# Shaping a nanobody against a DUF4288 domain-containing protein

A methionine, set in a loop between a proline and an arginine, is the landmark of this site on the target, a DUF4288 domain-containing protein. Nearby helices offer both a nonpolar patch and a spread of charged and polar side chains. All structures and outcomes here are computed, so each verdict reflects a predicted interface and not a measured affinity.

Target sequence: MAYYLVKAKAVPDKLDELKERLDEGEIYPMRPFGTALDYSLKNARQGEDGWIVWEEEDYCRPPLAMERAAVLDNYFTDLSVERVEEGEGWQQIKALPPLWKTQ

Starting nanobody: DVQLVESGGGLVQPGGSLRLSCAASGFTLSDYVMGWFRQAPGKEREFIGAIRWSDGKTYYAVSEKGRFTISRDNSKNTLYLQMNSLRPEDTAVYYCAAFLLRKSRNPSVKSDYWGQGTLVTVSS

A model of the two together, with the target as the first chain:
């Protein structure tokens, strides 16, 4: 089990669809990664210059390959990862604004 | 009913080859990415690779080092895994899965589907 600080740019015009899928619970049941990915994307932070950041628990090798194939590459570009200890990525980004507005 | 059924597993000698199939029924795969996974006893399920059905873009786990090839036959709704240069550490139950790529308007459509698995044993 490994944890990564993830950094990526959103595909323009796709974020509304991603929000709907998260709200409707479409990602949560995707095994084995869905519960972790659902949490991470719902709590993602907006960084500088259009970057979006979150911490991801990784269930597969290489890091996030399965999540990218199933979900992330449809919504993000320029995705990169940095290995962290559990929770350290969230601590690094906690001062950044949330990606999603509360409804 | 929607089903994914793996076949083609069995006993094979080290250095051998095996082709796994995953037949999909009861849904249209163009909205899915399909993947192969394996799980050896006592280990976490391991990603092997995937193919996006609509355009054939493939993804592979780095650990496979080019030994495995994923393909599809759109006319048969079937996913394949060609495994070459098999080693004893490739012994596992192999699963196929389908993951929904985009929002579905049909609430009966699940976000993922999994097959029951097919056993591959690599032993001399």
């Amino acid at each position: 089990m490994a944890y990564y600080l993830v950094k990526a740019k959103a595909v323009p015009d796709k974020l509304d669809e991603l929000k709907e899928r998260l709200d409707e619970g479409e990602i949560y049941p995707m095994r084995p990664f869905g519960t972790a990915l659902d949490y991470s994307l719902k709590n993602a932070r907006q960084g500088e210059d259009g970057w979006i950041v979150w911490e991801e628990e990784d269930y597969c090798r290489p890091p996030l390959a399965m999540e990218r194939a199933a979900v992330l590459d449809n919504y993000f570009t320029d995705l990169s990862v940095e290995r962290v200890e559990e929770g350290e990525g969230w601590q690094q980004i906690k001062a950044l604004p949330p990606l999603w507005k509360t409804q | 009913d929607v089903q994914l059924v793996e076949s083609g597993g069995g006993l094979v000698q080290p250095g051998g080859s095996l082709r796994l199939s995953c037949a999909a029924s009861g849904f249209t795969l163009s909205d899915y990415v399909m993947g192969w996974f394996r799980q050896a006893p006592g280990k976490e399920r391991e990603f092997i690779g995937a193919i996006r059905w609509s355009d054939g873009k493939t993804y592979y786990a780095v650990s496979e080092k080019g030994r495995f090839t994923i393909s599809r036959d759109n006319s048969k709704n079937t996913l394949y895994l060609q495994m070459n240069s098999l080693r004893p550490e490739d012994t596992a139950v192999y699963y196929c899965a389908a993951f929904l790529l985009r929002k579905s308007r049909n609430p009966s459509v699940k976000s993922d589907y999994w097959g029951q698995g097919t056993l591959v044993t690599v032993s001399s």

Numbering runs sequentially along each chain, with no antibody scheme. In the starting model, the binder's CDR3 reaches from target R21 to M30, while its framework residues F37 and F47 cover target M66. Each round is compared with the reference, the best design so far.

## Round 1: D112E

D112E, in CDR3, scores below the reference and is dropped. Binder D112 rests against target M30 and hydrogen-bonds to the backbone of R31, whereas the variant cannot be placed reliably. The charge is unchanged, so the extra length of glutamate is the likely problem.

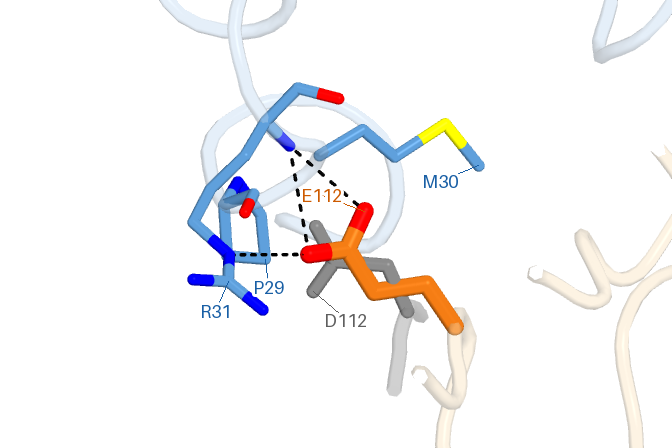
Binder change D112E, with the old side chain in gray, the new one in orange and target P29, M30 and R31 in blue. Each close-up shows one of several predicted models, with close polar atoms joined by dashes; the text counts only contacts that most of the models share.

## Round 2: S111Q

S111Q, one position earlier, underperforms in silico. Binder S111 hydrogen-bonds to the backbone of target E26 and lies against E26 and M30. Glutamine yields no dependable model of the complex, perhaps because its polar group overshoots a backbone that serine reaches at close range.

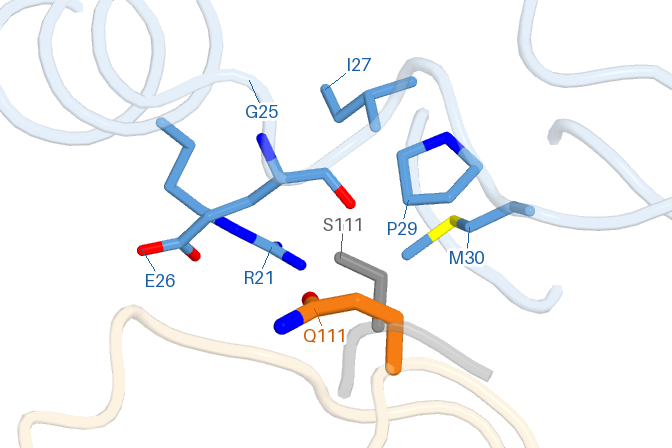
Binder change S111Q beside target R21, E26, P29 and M30.

## Round 3: F99V

With F99V in CDR3, the design scores below the reference. The ring of binder F99 meets a nonpolar cluster of target M30, F33 and A70. Valine is also hydrophobic but probably too short to span it, and the variant's docking is uncertain.

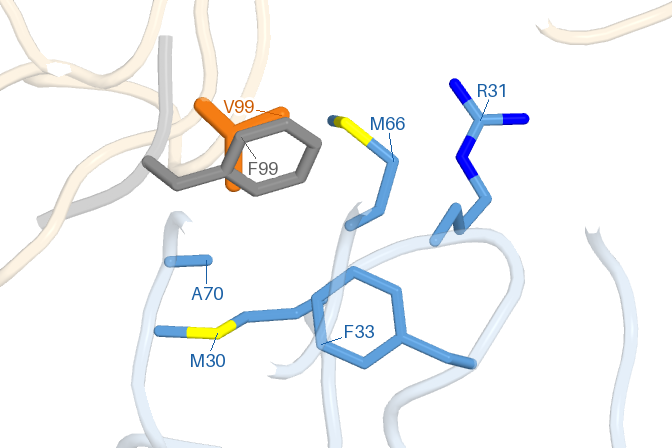
Binder change F99V among target M30, F33, M66 and A70.

## Round 4: L100W

The CDR3 change L100W underperforms in silico. Binder L100 hydrogen-bonds to target R21 through its backbone, and no convincing complex emerges with tryptophan. Any contact of the leucine side chain is unclear, but a bulky indole might push the loop out of position.

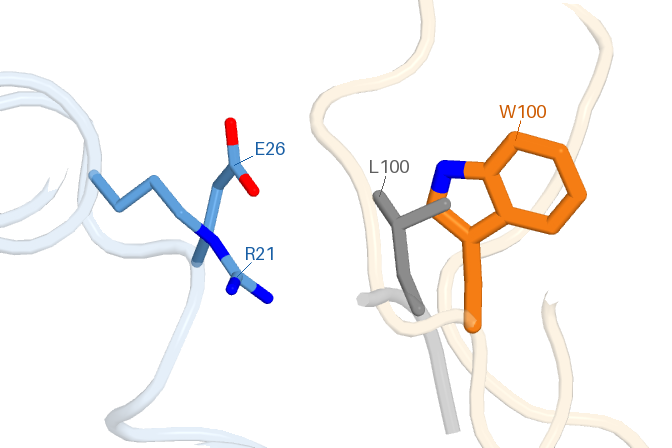
Binder change L100W near target R21 and E26.

## Round 5: S111G

S111G scores below the starting design, which remains the reference. Glycine removes the side chain of binder S111, the residue that bonds to the target E26 backbone and touches M30, and the binding mode becomes unresolved. Losing the hydroxyl or loosening the loop could each contribute.

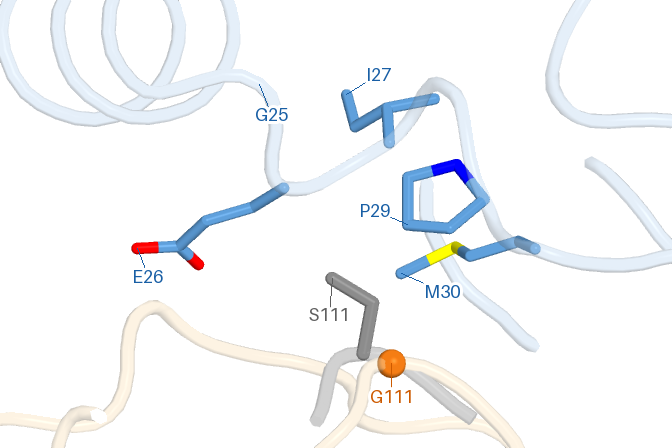
Binder change S111G alongside target G25, E26, I27, P29 and M30.

## Round 6: L101T

L101T, in CDR3, outperforms the reference in silico and is carried forward. Binder L101 makes backbone hydrogen bonds to target R21 and N74, while T101 only grazes those residues and E17, A70 and Y75.

The gains appear elsewhere: binder R52 now hydrogen-bonds to target N74, binder Y59 meets target D73, and binder K103 meets target E26. A smaller residue at 101 may let the surrounding loops settle against the target.

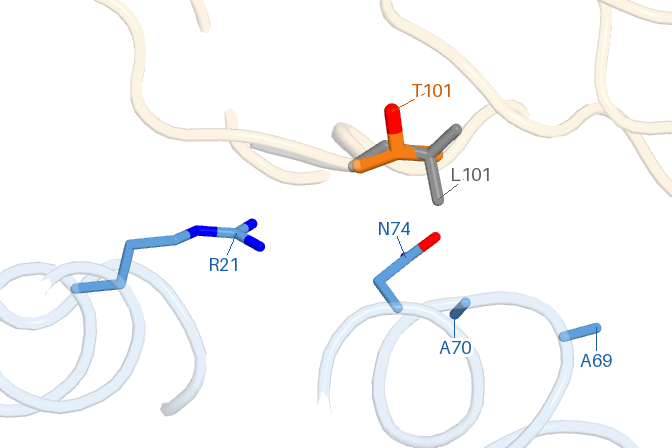
Binder change L101T facing target R21, A69, A70 and N74.

## Round 7: T101P

T101P scores below the new reference, so threonine stays. Binder P101 regains the backbone hydrogen bonds to target R21 and N74. However, binder R52 loses its bond to target N74, and binder V33 and Y59 lose touch with target A70 and D73, respectively. Proline's rigid ring plausibly holds the loop in a shape that works locally at the expense of the wider interface.

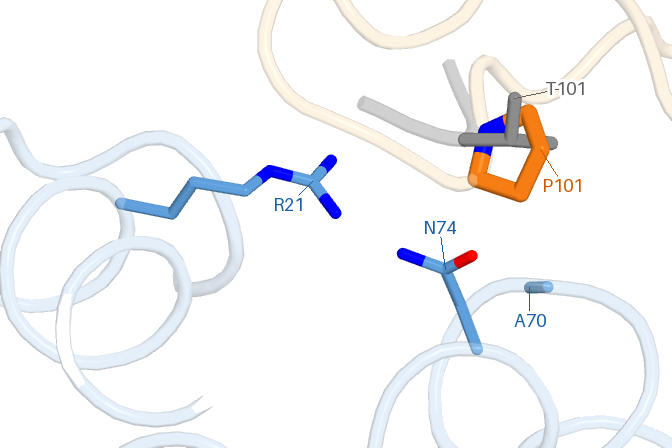
Binder change T101P with target R21, A70 and N74.

## Round 8: T101S

T101S scores above the reference and replaces it. Where threonine only brushes the target, binder S101 forms backbone hydrogen bonds to target R21 and N74, without the losses seen with proline. A small, unbranched residue seems to let the backbone approach while its neighbours keep their contacts.

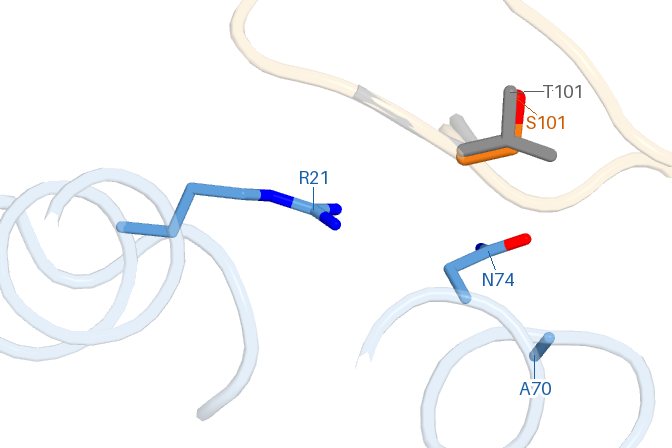
Binder change T101S next to target R21, A70 and N74.

## Round 9: R52E

The CDR2 charge reversal R52E scores far below the reference. Binder R52 hydrogen-bonds to target N74, and the variant has no trustworthy placement. Glutamate is shorter, cannot donate a hydrogen bond as arginine does, and may be repelled by the adjacent target D73.

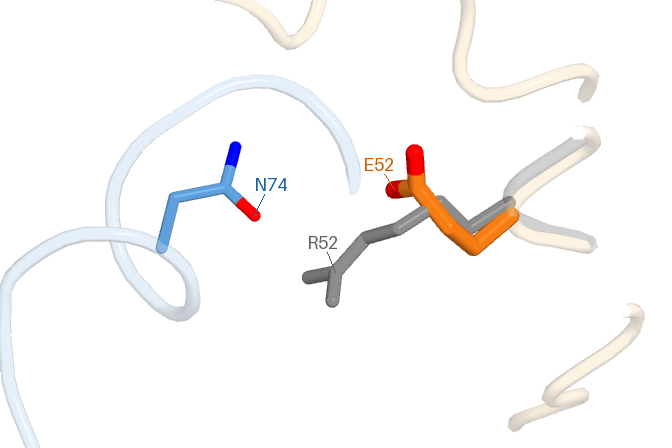
Binder change R52E near target N74, with the variant laid onto the earlier design's pose.

## Round 10: S111N

In silico, S111N underperforms the reference. Like serine, binder N111 bonds to the backbone of target E26 and touches M30, and it adds packing against E26 and P29. These contacts do not explain the decline, though the larger amide may fit less comfortably so close to the target's loop.

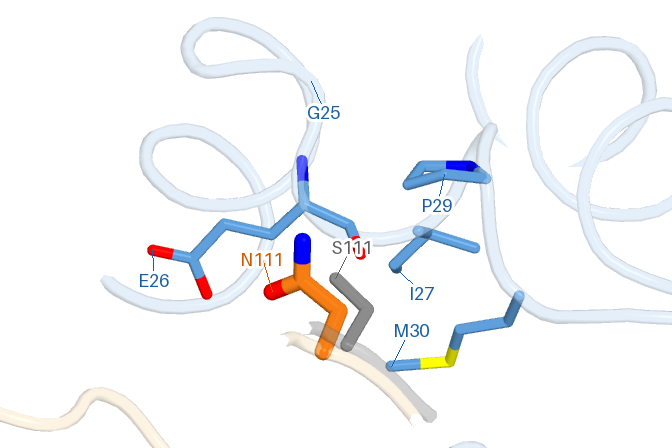
Binder change S111N beside target E26, P29 and M30.

## Round 11: R102Y

R102Y, in CDR3, underperforms by a wide margin in silico. Binder R102 only skims target E17, R21, E26 and Y75, and tyrosine skims just E17 and R21. The clearer losses are at other positions: binder K103 gives up its packing with target E17 and its salt bridge to E26, and binder D112 loses its bond to the target R31 backbone. Arginine may support the loop's shape or complement the nearby acidic residues despite making little direct contact.

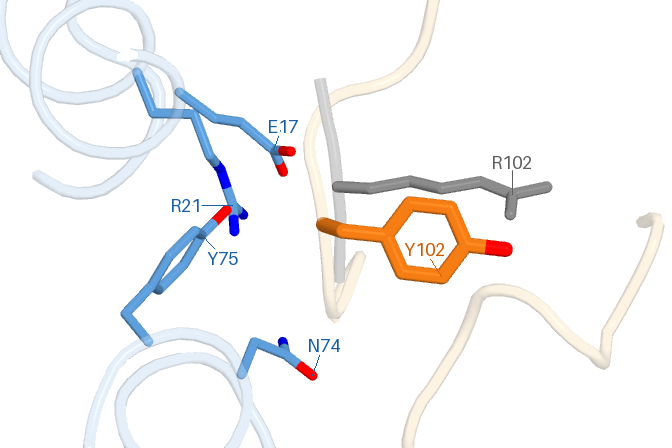
Binder change R102Y with target E17, R21, N74 and Y75.

## Round 12: F99L

F99L scores about level with the reference, and phenylalanine is retained. Binder L99 still reaches target F33 and A70 but no longer M30. Set against the valine result, this suggests that the position needs hydrophobic reach more than an aromatic ring.

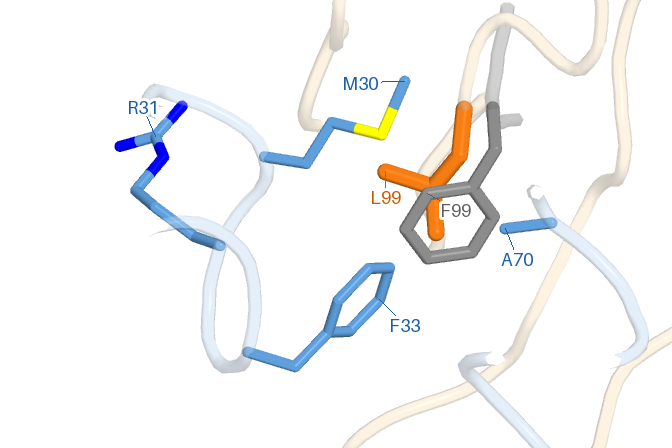
Binder change F99L among target M30, R31, F33 and A70.

## Round 13: F99S

With F99S, the design scores far below the reference. Serine puts a small polar group where binder F99 contacts target M30, F33 and A70, and no reliable complex is predicted. The likely cost is leaving that nonpolar surface uncovered.

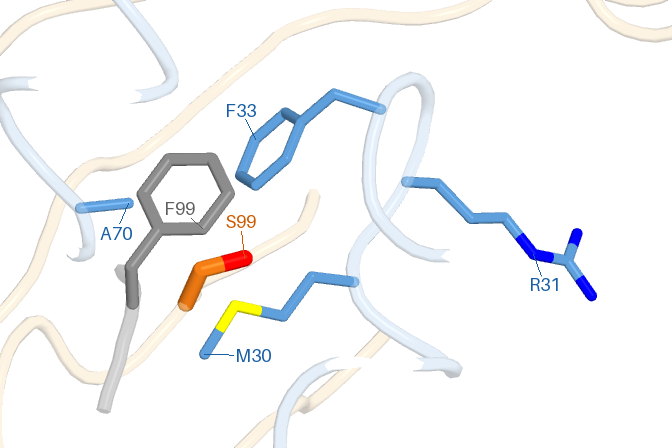
Binder change F99S facing target M30, R31, F33 and A70.

## Round 14: S111F

S111F underperforms in silico and is set aside. Binder F111 lies against target G25, E26 and P29, but lacks serine's hydrogen bond to the E26 backbone and its contact with M30. Extra nonpolar surface apparently cannot replace a short, well-placed hydroxyl.

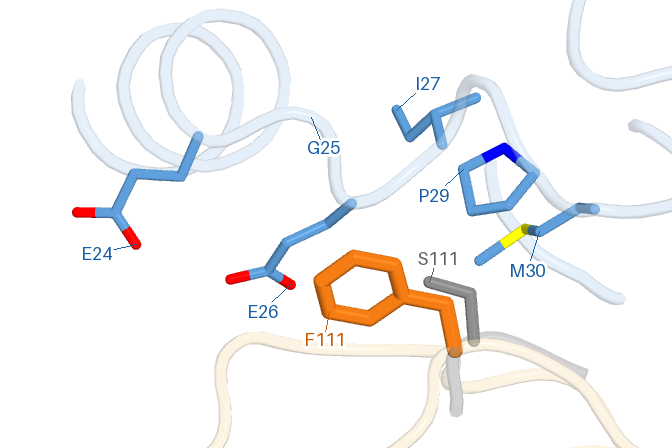
Binder change S111F alongside target G25, E26, P29 and M30.

## Round 15: D112V

D112V outperforms in silico and becomes the reference. In the outgoing reference, binder D112 touches target M30 and makes a salt bridge with R31, as well as a hydrogen bond to its backbone. Valine trades those polar links for packing against target P29 and M30. Binder V62 also gains contact with target R61, and the packing of binder S111 shifts from target M30 to E26.

A compact hydrophobic side chain plausibly suits the proline and methionine, and a salt bridge can be worth little when water competes for its charges.

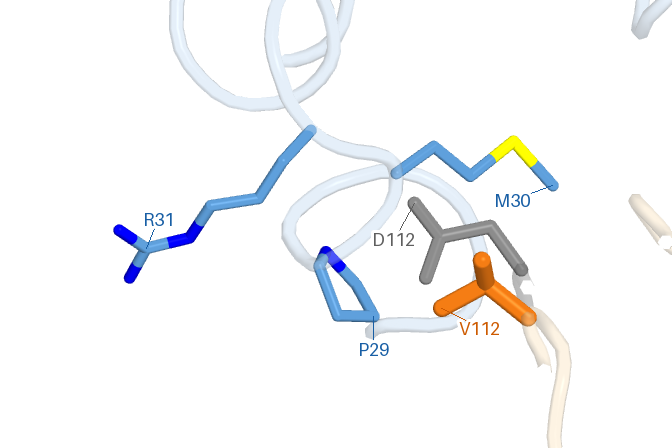
Binder change D112V against target P29, M30 and R31.

## Round 16: V33Y

The CDR1 change V33Y scores far below the reference. Binder V33 sits against target A69 and A70, whose short side chains allow a close approach to the helix. Tyrosine probably has no room there, and the variant finds no credible docking.

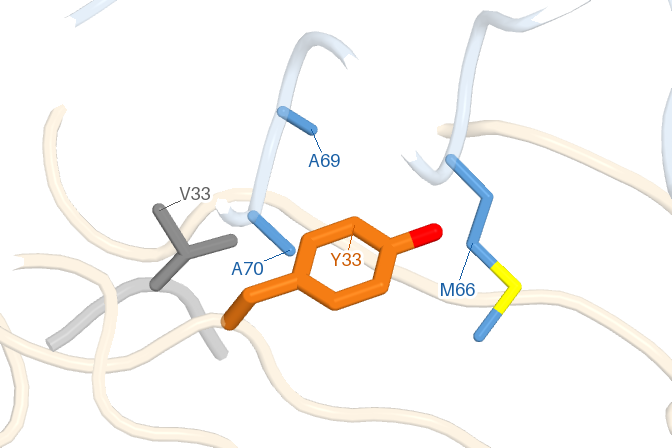
Binder change V33Y near target M66, A69 and A70.

## Round 17: A50L

A50L, in CDR2, scores roughly on a par with the reference and is not adopted. Binder A50 hardly reaches target A69, whereas leucine contacts M66 and A69. Meanwhile, binder Y59 loses its packing with target D73, as does binder V112 with target M30, so gains and losses appear to cancel.

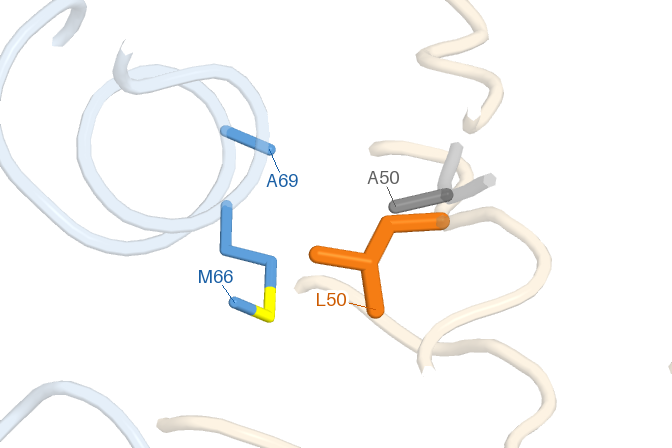
Binder change A50L beside target M66 and A69.

## The resulting design

The best design carries L101S/D112V, reached through rounds 6, 8 and 15. It scores far above the starting nanobody, and its interface is predicted with confidence.

Final sequence: DVQLVESGGGLVQPGGSLRLSCAASGFTLSDYVMGWFRQAPGKEREFIGAIRWSDGKTYYAVSEKGRFTISRDNSKNTLYLQMNSLRPEDTAVYYCAAFLSRKSRNPSVKSVYWGQGTLVTVSS

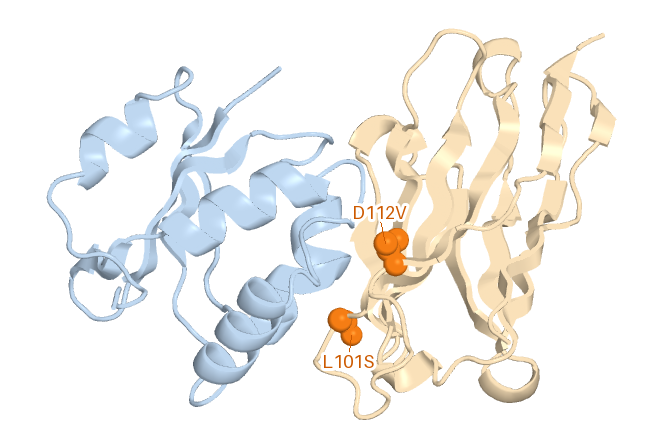
The whole final complex, with the target in pale blue, the binder in pale orange and the L101S/D112V side chains as orange spheres.

## What this target wants from a binder

The predictions favor a closely fitted nonpolar core. Binder position 99 needs a large hydrophobic side chain, phenylalanine or leucine, against target F33 and A70. Compact valines suit binder position 33, against target A69 and A70, and position 112, against target P29 and M30. The binder's framework extends this surface, with F37 and F47 on target M66 and V62 on target R61 and P62, though these positions are untested.

Around the core, the models favor small residues where a backbone takes part in hydrogen bonding. Serine does best of the residues tried at binder 101, facing target R21 and N74, and at binder 111, facing the target E26 backbone. Longer side chains complete the polar rim: binder R52 bonds to target N74, binder K57 and Y59 engage target D73, and binder K103 forms salt bridges with target E24 and E26. Of these longer residues, only R52 is probed by a change.

On the binder, the predictions argue most strongly against glutamate at 52, serine at 99 and tyrosine at 33 or 102. They also disfavor valine at 99, tryptophan at 100, proline at 101, glutamate at 112, and enlarging or removing the side chain at 111. Added contact at one position is not enough, since the favored changes are those that also let the rest of the interface stay seated.